Binding a minibinder to a bacterial four helix bundle protein

A surface that mixes nonpolar side chains with charges and exposed backbone poses a problem of balance. A binder gains by shielding the nonpolar groups from water, but pays for each polar group it buries without a partner. The target here, a bacterial four helix bundle protein, presents such a surface across its helices and adjoining loops.

Target sequence: MTENKKTKQYDLEDRTLEFAKRVRRFVRELPKTKSNYEDISQLVRSSGSVGANYIEANESFSKKDFVMRVKISRKEAKESRYWLILVETNNLYSLEIERKDLIQEATELMNIFGSIIRKSE

Starting minibinder, 68 residues: MTEEEREDRFFRRLTPAEKLAYVLIERGVTSEEFAERIREYFPEGQAEQLAQRFRRAFRRVRELAAAR

The two are predicted to dock like this:
Amino acid sequence: MTENKKTKQYDLEDRTLEFAKRVRRFVRELPKTKSNYEDISQLVRSSGSVGANYIEANESFSKKDFVMRVKISRKEAKESRYWLILVETNNLYSLEIERKDLIQEATELMNIFGSIIRKSE
Amino acid sequence: MTEEEREDRFFRRLTPAEKLAYVLIERGVTSEEFAERIREYFPEGQAEQLAQRFRRAFRRVRELAAAR
């Protein structure tokens, strides 16, 4: 049984914001290697872009713009997953656990955004 | 004013949950169908709370569209 705060976390805006915040906390603990320096920068940008584009979707003026923004949020979640795979943790167990959990969250966000734009069967 | 411009003015004023519901309704997705999609990706308690929120948004969008 996991303990979860039951407030606004179920709002997709809040969920994407929390994802970005978790990434920021995670990268603070990563080894400061040359490759990680570059990959952390990309990860921070992409993970923040997930929520930023969803916020833009919620402020959109048209259905077309809404769908476009959700597609971008999905793309940025997919890209965040790539950078999470690429960063090095120096095999620190706690970092490996958090990386795996963040990859899972990014995957779930990809699937949520995919389901939002998928037509009914 | 064109029909597209009228629709955009309607869409623009919807809340975030209502915008999503509007798009889903146009794509033929029912609130029940969307709830099933949510259950795939959220823990059961979270999924039910979110599904109820969007079910209300689906209803609200239908009410607003009917009043046009």

All structures and outcomes described here are computed rather than measured. Each variant is made from the running best, initially the starting design, and compared with it.

1. If the binder is mutated by K19V, it is predicted to bind the target far less strongly. K19, in binder helix 2, lies against target N58 and F66 and donates a hydrogen bond to the backbone of target S60. With valine, the binder has no reliable modelled placement. A short, branched side chain probably fails to supply both the reach and the polar tip of lysine.

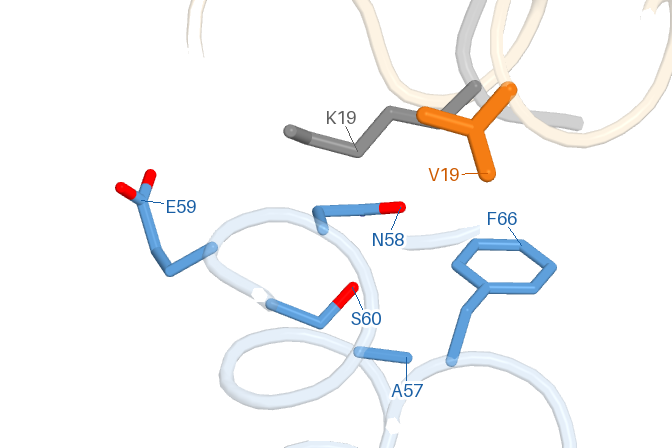
K19V laid onto the earlier design's pose, with the old side chain gray, the new one orange, and target A57, N58, E59, S60 and F66 blue. Each close-up shows one of several predicted models, with close polar atoms joined by dashes; the description keeps to bonds found in a majority of the models.

2. The binder is next modified through Y41K, and its predicted affinity falls sharply. Y41, in binder helix 3, rests on target N111 and I112, whereas the lysine variant cannot be positioned with confidence. An aromatic ring offers a broad, rigid face to the isoleucine, and a flexible, charged chain is likely a poor substitute.

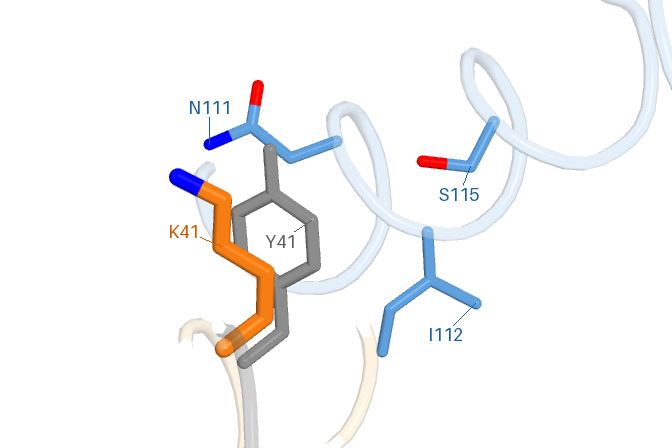
Y41K beside target N111, I112 and S115.

3. F11S in the binder is expected to lower affinity greatly. From helix 1, F11 meets target S62, K63 and F66. The arrangement of the serine variant on the target is uncertain, but so small and polar a residue would presumably leave much of this patch uncovered, including the ring of F66.

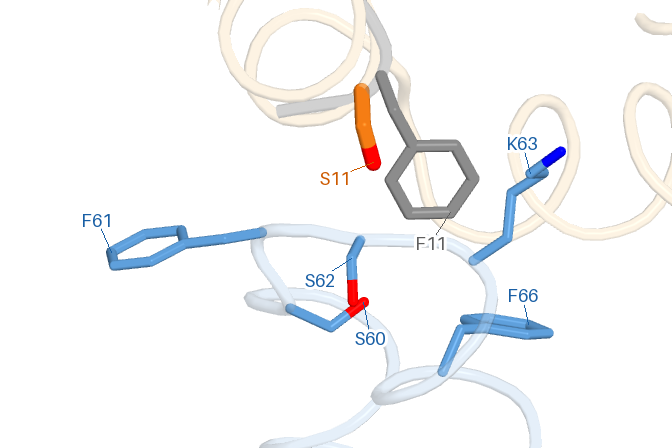
F11S superimposed on the earlier pose, with target S60, F61, S62, K63 and F66.

4. Predicted affinity for the K19E variant goes down steeply. No dependable complex emerges to show what replaces the lysine's contacts with target N58, S60 and F66. Glutamate is polar, but its carboxylate cannot donate a hydrogen bond to a backbone carbonyl. Together with K19V, this suggests that the position needs a donor on a long stem.

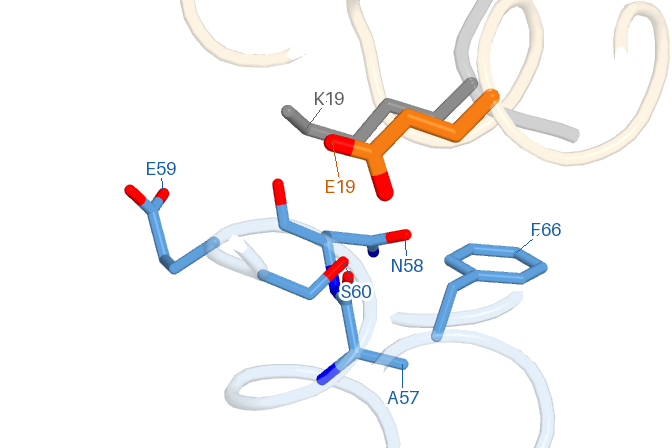
K19E laid onto the earlier pose, near target N58, E59, S60 and F66.

5. If the binder carries D8R, it is predicted to bind about as strongly as before. D8, in binder helix 1, touches target S62, and arginine extends that contact to F61. Binder R53 also gains contact with target Q9 and a hydrogen bond to the backbone of Y10. These additions bring no evident benefit, so the starting design remains the running best.

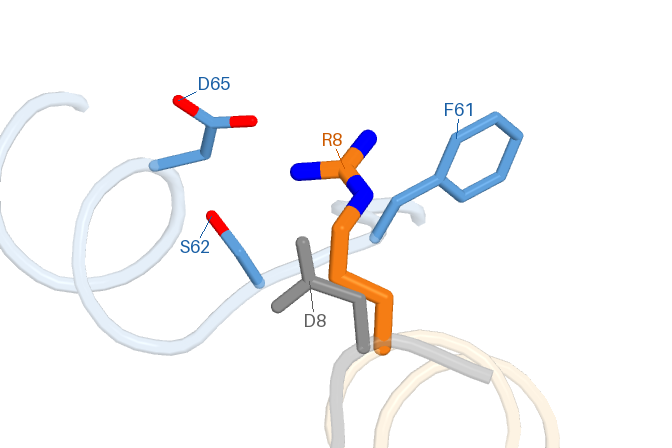
D8R alongside target F61, S62 and D65.

6. The binder is modified through R37I, and its predicted affinity rises. R37, in binder helix 3, touches target S115 and hydrogen bonds to its backbone, but also holds a positive charge near target R118. Isoleucine keeps the packing and gives up both bond and charge, while binder R53 gains a hydrogen bond to target Q9. Relief of repulsion plausibly outweighs the lost bond. This variant becomes the running best.

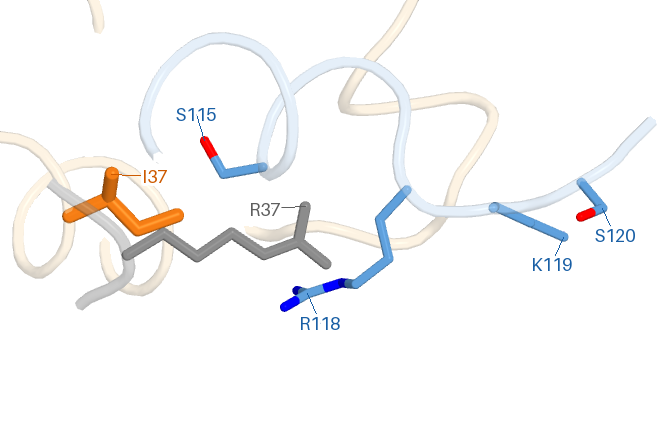
R37I with target S115, R118, K119 and S120.

7. R27I in the binder is expected to weaken binding severely. In the running best, R27 of helix 2 lies against target I117 and hydrogen bonds to the backbones of I116 and I117. Isoleucine instead touches target K119 and S120, and binder K19 gains contact with target S60. Unlike the arginine at position 37, this one seems to make backbone bonds that nonpolar packing cannot replace.

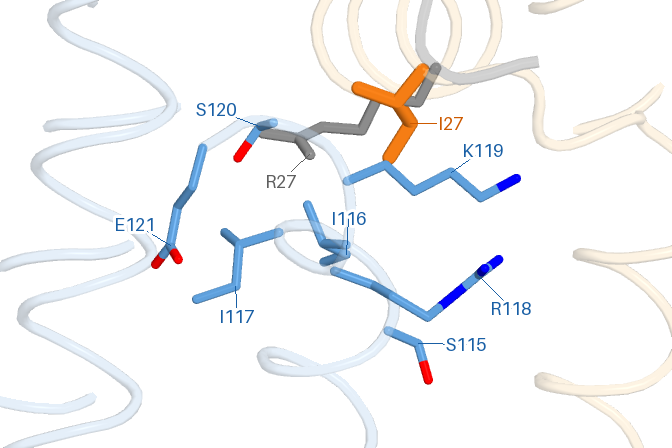
R27I beside the target segment from S115 to E121.

8. Predicted affinity for the F11W+V23E variant drops a long way. Both original residues touch target F66, with binder F11 also meeting S62 and K63, and binder V23, in helix 2, meeting V67. The variant has no trustworthy bound structure. Tryptophan may crowd the site, or glutamate may bury a charge against nonpolar side chains, but the two effects cannot be separated.

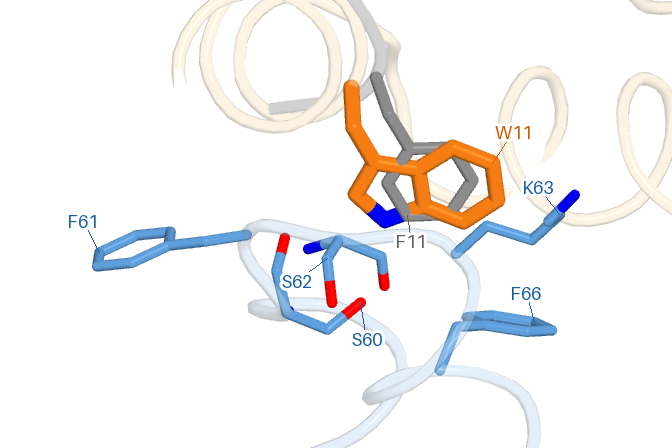
F11W overlaid on the earlier pose, with target S60, F61, S62, K63 and F66.

9. If the binder is mutated by E26D, it is predicted to bind more strongly. At this helix 2 position, both glutamate and aspartate lie against target K63 and form a salt bridge with it, so the contacts do not explain the gain. One possibility is that the shorter chain gives up less freedom on pairing. E26D joins R37I in the running best.

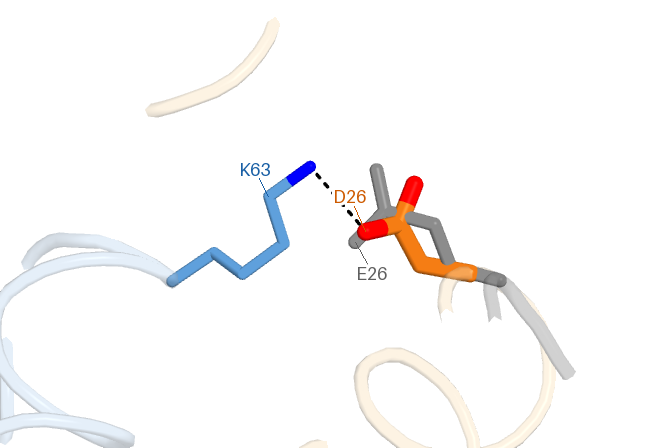
E26D next to target K63.

10. The binder is modified through P16V+Y22L, and its computed affinity falls heavily. Both helix 2 positions keep their partners, target N58 for residue 16 and target K63 for residue 22, but binder K19 loses its packing against N58. Replacing proline may alter the start of the helix, and leucine may cover the target lysine less well than a ring does. Neither mutation can be singled out.

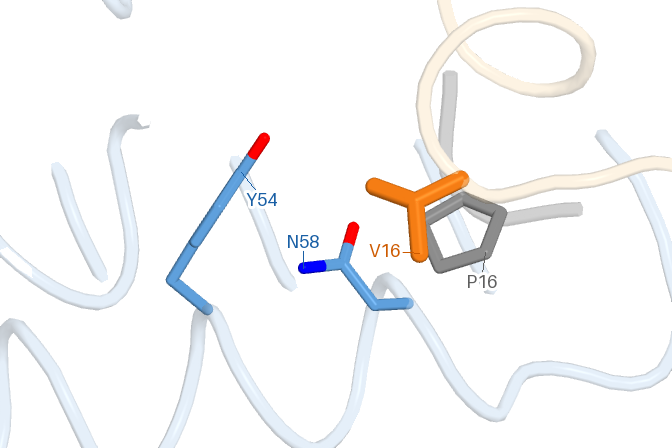
P16V near target Y54 and N58.

11. Q49R in the binder is expected to leave affinity essentially intact. Q49, in binder helix 4, only grazes target Q9, and arginine makes similarly slight contact with target K8. The position appears to lie at the rim, where water can accommodate either side chain. The mutation is not carried forward.

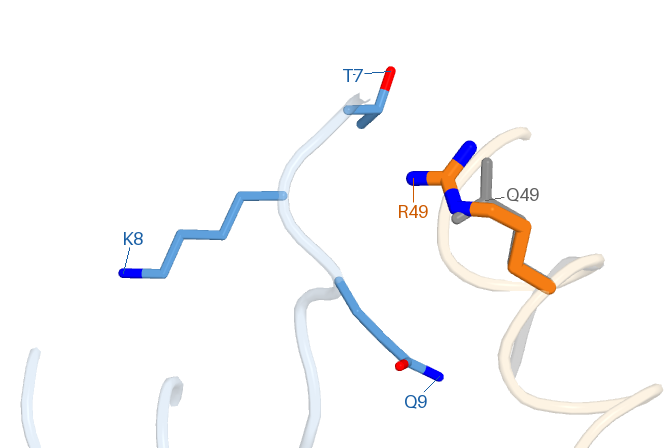
Q49R with target T7, K8 and Q9.

12. Predicted affinity for the F11Y+L20V variant goes down sharply. Tyrosine at binder position 11 gains a hydrogen bond to target S60 and contact with F61, but loses F66. In helix 2, L20 spans target F66 and I116, whereas valine reaches only F66. Binder K19 also stops packing against target N58, and its hydrogen bond moves from the S60 backbone to that of N58. The pair seems to disrupt nonpolar packing, though each mutation's share is unknown.

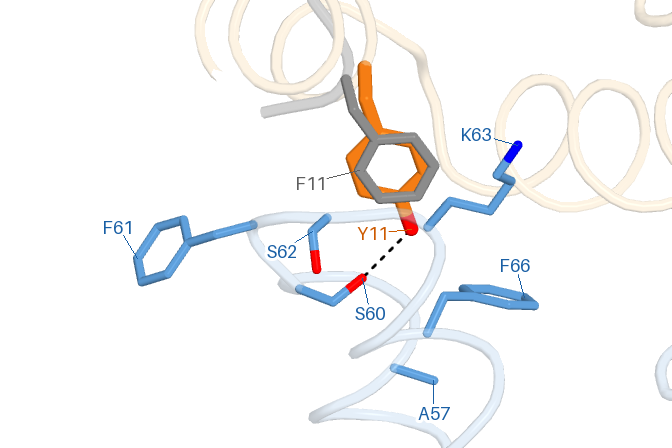
F11Y among target A57, S60, F61, S62, K63 and F66.

13. If the binder carries F54Y, it is predicted to bind about equally well. Binder F54, in helix 4, has no persistent contact with the target, and the new tyrosine merely brushes the target's own Y54. Binder Y41 loses a hydrogen bond to target N111, and binder F42 loses contact with target Y10, apparently at little net cost. The running best keeps phenylalanine.

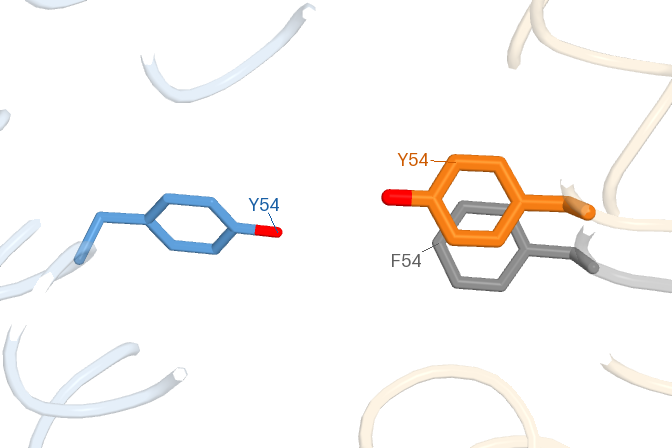
Binder mutation F54Y beside target Y54.

14. The binder is modified through R53H, and its predicted affinity holds steady. Histidine preserves this helix 4 position's contact with target Q9 but loses the salt bridge to target D11. Elsewhere, binder E4 gains a salt bridge with target K64. Either one ion pair offsets the other or neither contributes much, as is common near solvent. R53 is retained.

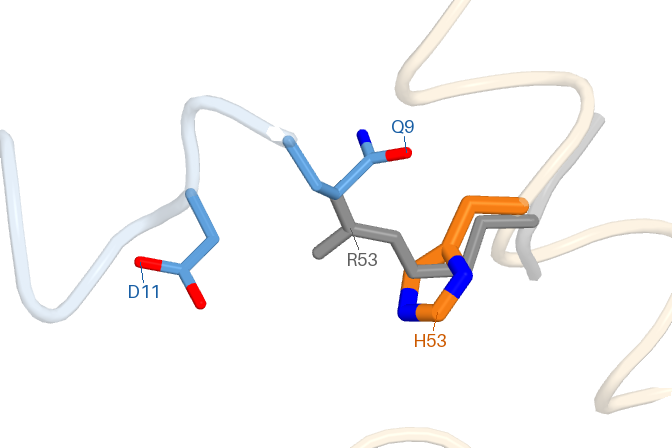
R53H with target Q9 and D11.

15. R27E in the binder is expected to lower affinity. Arginine here touches target V67 and I117 and hydrogen bonds to the I117 backbone. Glutamate instead lies against target K119, bonding to its backbone and to S120. These new bonds may soften the loss, but both replacements of R27 give up I117, which suggests that arginine's reach and donor groups suit that spot.

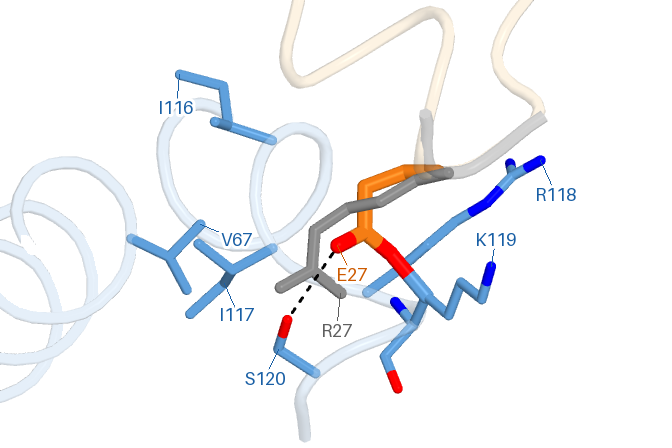
R27E near target V67 and the segment from I116 to S120.

16. Predicted affinity for the F11E+P16T variant is far lower. Binder F11 covers target S60, S62, K63 and F66, and binder P16 meets target N58, but the variant settles into no convincing placement. Loss of the ring is a plausible cause, given F11S, although the proline replacement may also contribute.

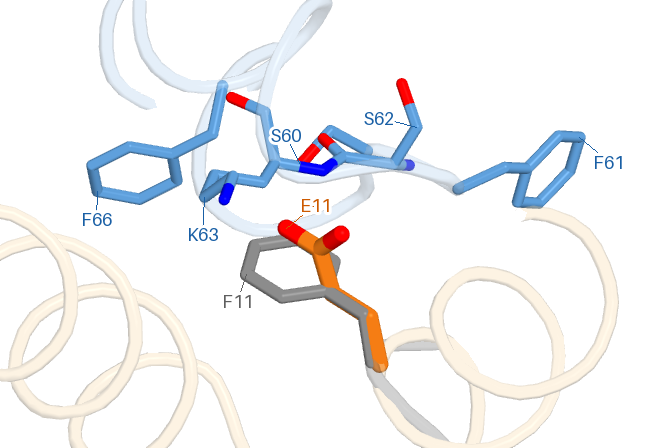
F11E placed on the earlier pose, with target S60, F61, S62, K63 and F66.

17. If the binder is mutated by I37V+F42W, it is predicted to bind more strongly. Valine keeps the contact that isoleucine makes with target S115. In the loop after binder helix 3, F42 touches target Y10, R15 and I112. Tryptophan retains R15 and I112, reaches L12, and hydrogen bonds to the Y10 backbone. Its larger ring and NH group offer a likely explanation, though neither mutation is tested alone. Both enter the running best.

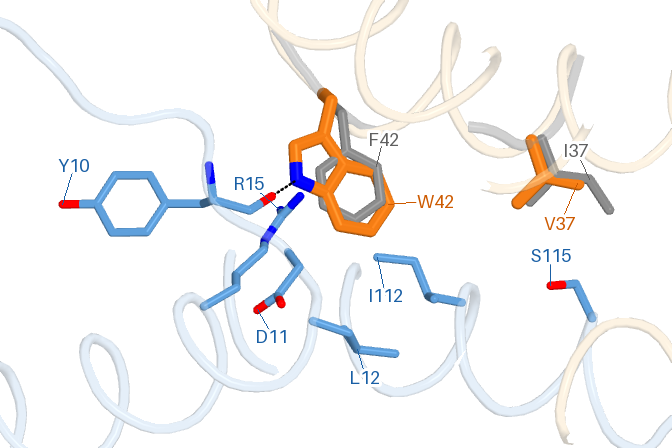
I37V+F42W with target Y10, D11, L12, R15, I112 and S115.

18. The binder is modified through Y22M, and its modelled affinity stays about the same. Methionine, like tyrosine, rests against target K63. Binder V23 gains contact with that lysine, while binder R27 loses contact with target K119. A ring therefore seems unnecessary at position 22, although this does not establish that the branched leucine of variant 10 is harmless. Y22 is kept.

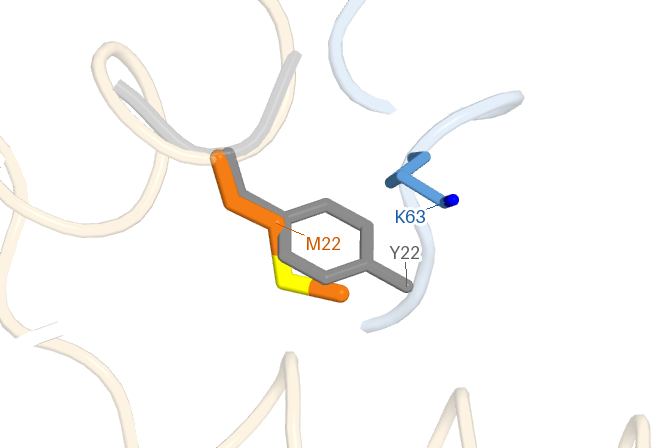
Y22M beside target K63.

The best design overall is variant 17, which differs from the start by E26D+R37V+F42W. It is predicted to bind far more strongly than the starting design, and its interface is modelled with confidence.

Final sequence: MTEEEREDRFFRRLTPAEKLAYVLIDRGVTSEEFAEVIREYWPEGQAEQLAQRFRRAFRRVRELAAAR

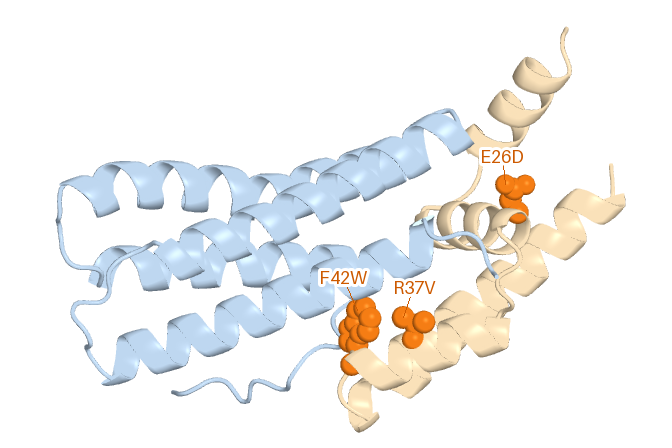
The whole final complex, with the target pale blue, the binder pale orange, and side chains that differ from the start as orange spheres.

The predictions favor a binder that covers target F66, V67 and I116 with nonpolar side chains, here phenylalanine at binder position 11, leucine at 20 and valine at 23. They also favor aromatic residues over target I112, with tyrosine at 41 and probably tryptophan at 42. Around this packing, long hydrogen bond donors engage the target's backbone, binder K19 at target S60 and binder R27 at target I117. Aspartate is preferred to glutamate at binder position 26, opposite target K63, and an uncharged, branched residue suits position 37, near target R118.

Binder positions 8, 22, 49, 53 and 54 each tolerate the single replacement tried. The predictions argue against shrinking F11, putting lysine in place of Y41, removing the donors at 19 and 27, or holding a positive charge beside target R118. On the less direct evidence of paired mutations, they also discourage enlarging F11, replacing P16, shortening L20 or placing a charge at 23.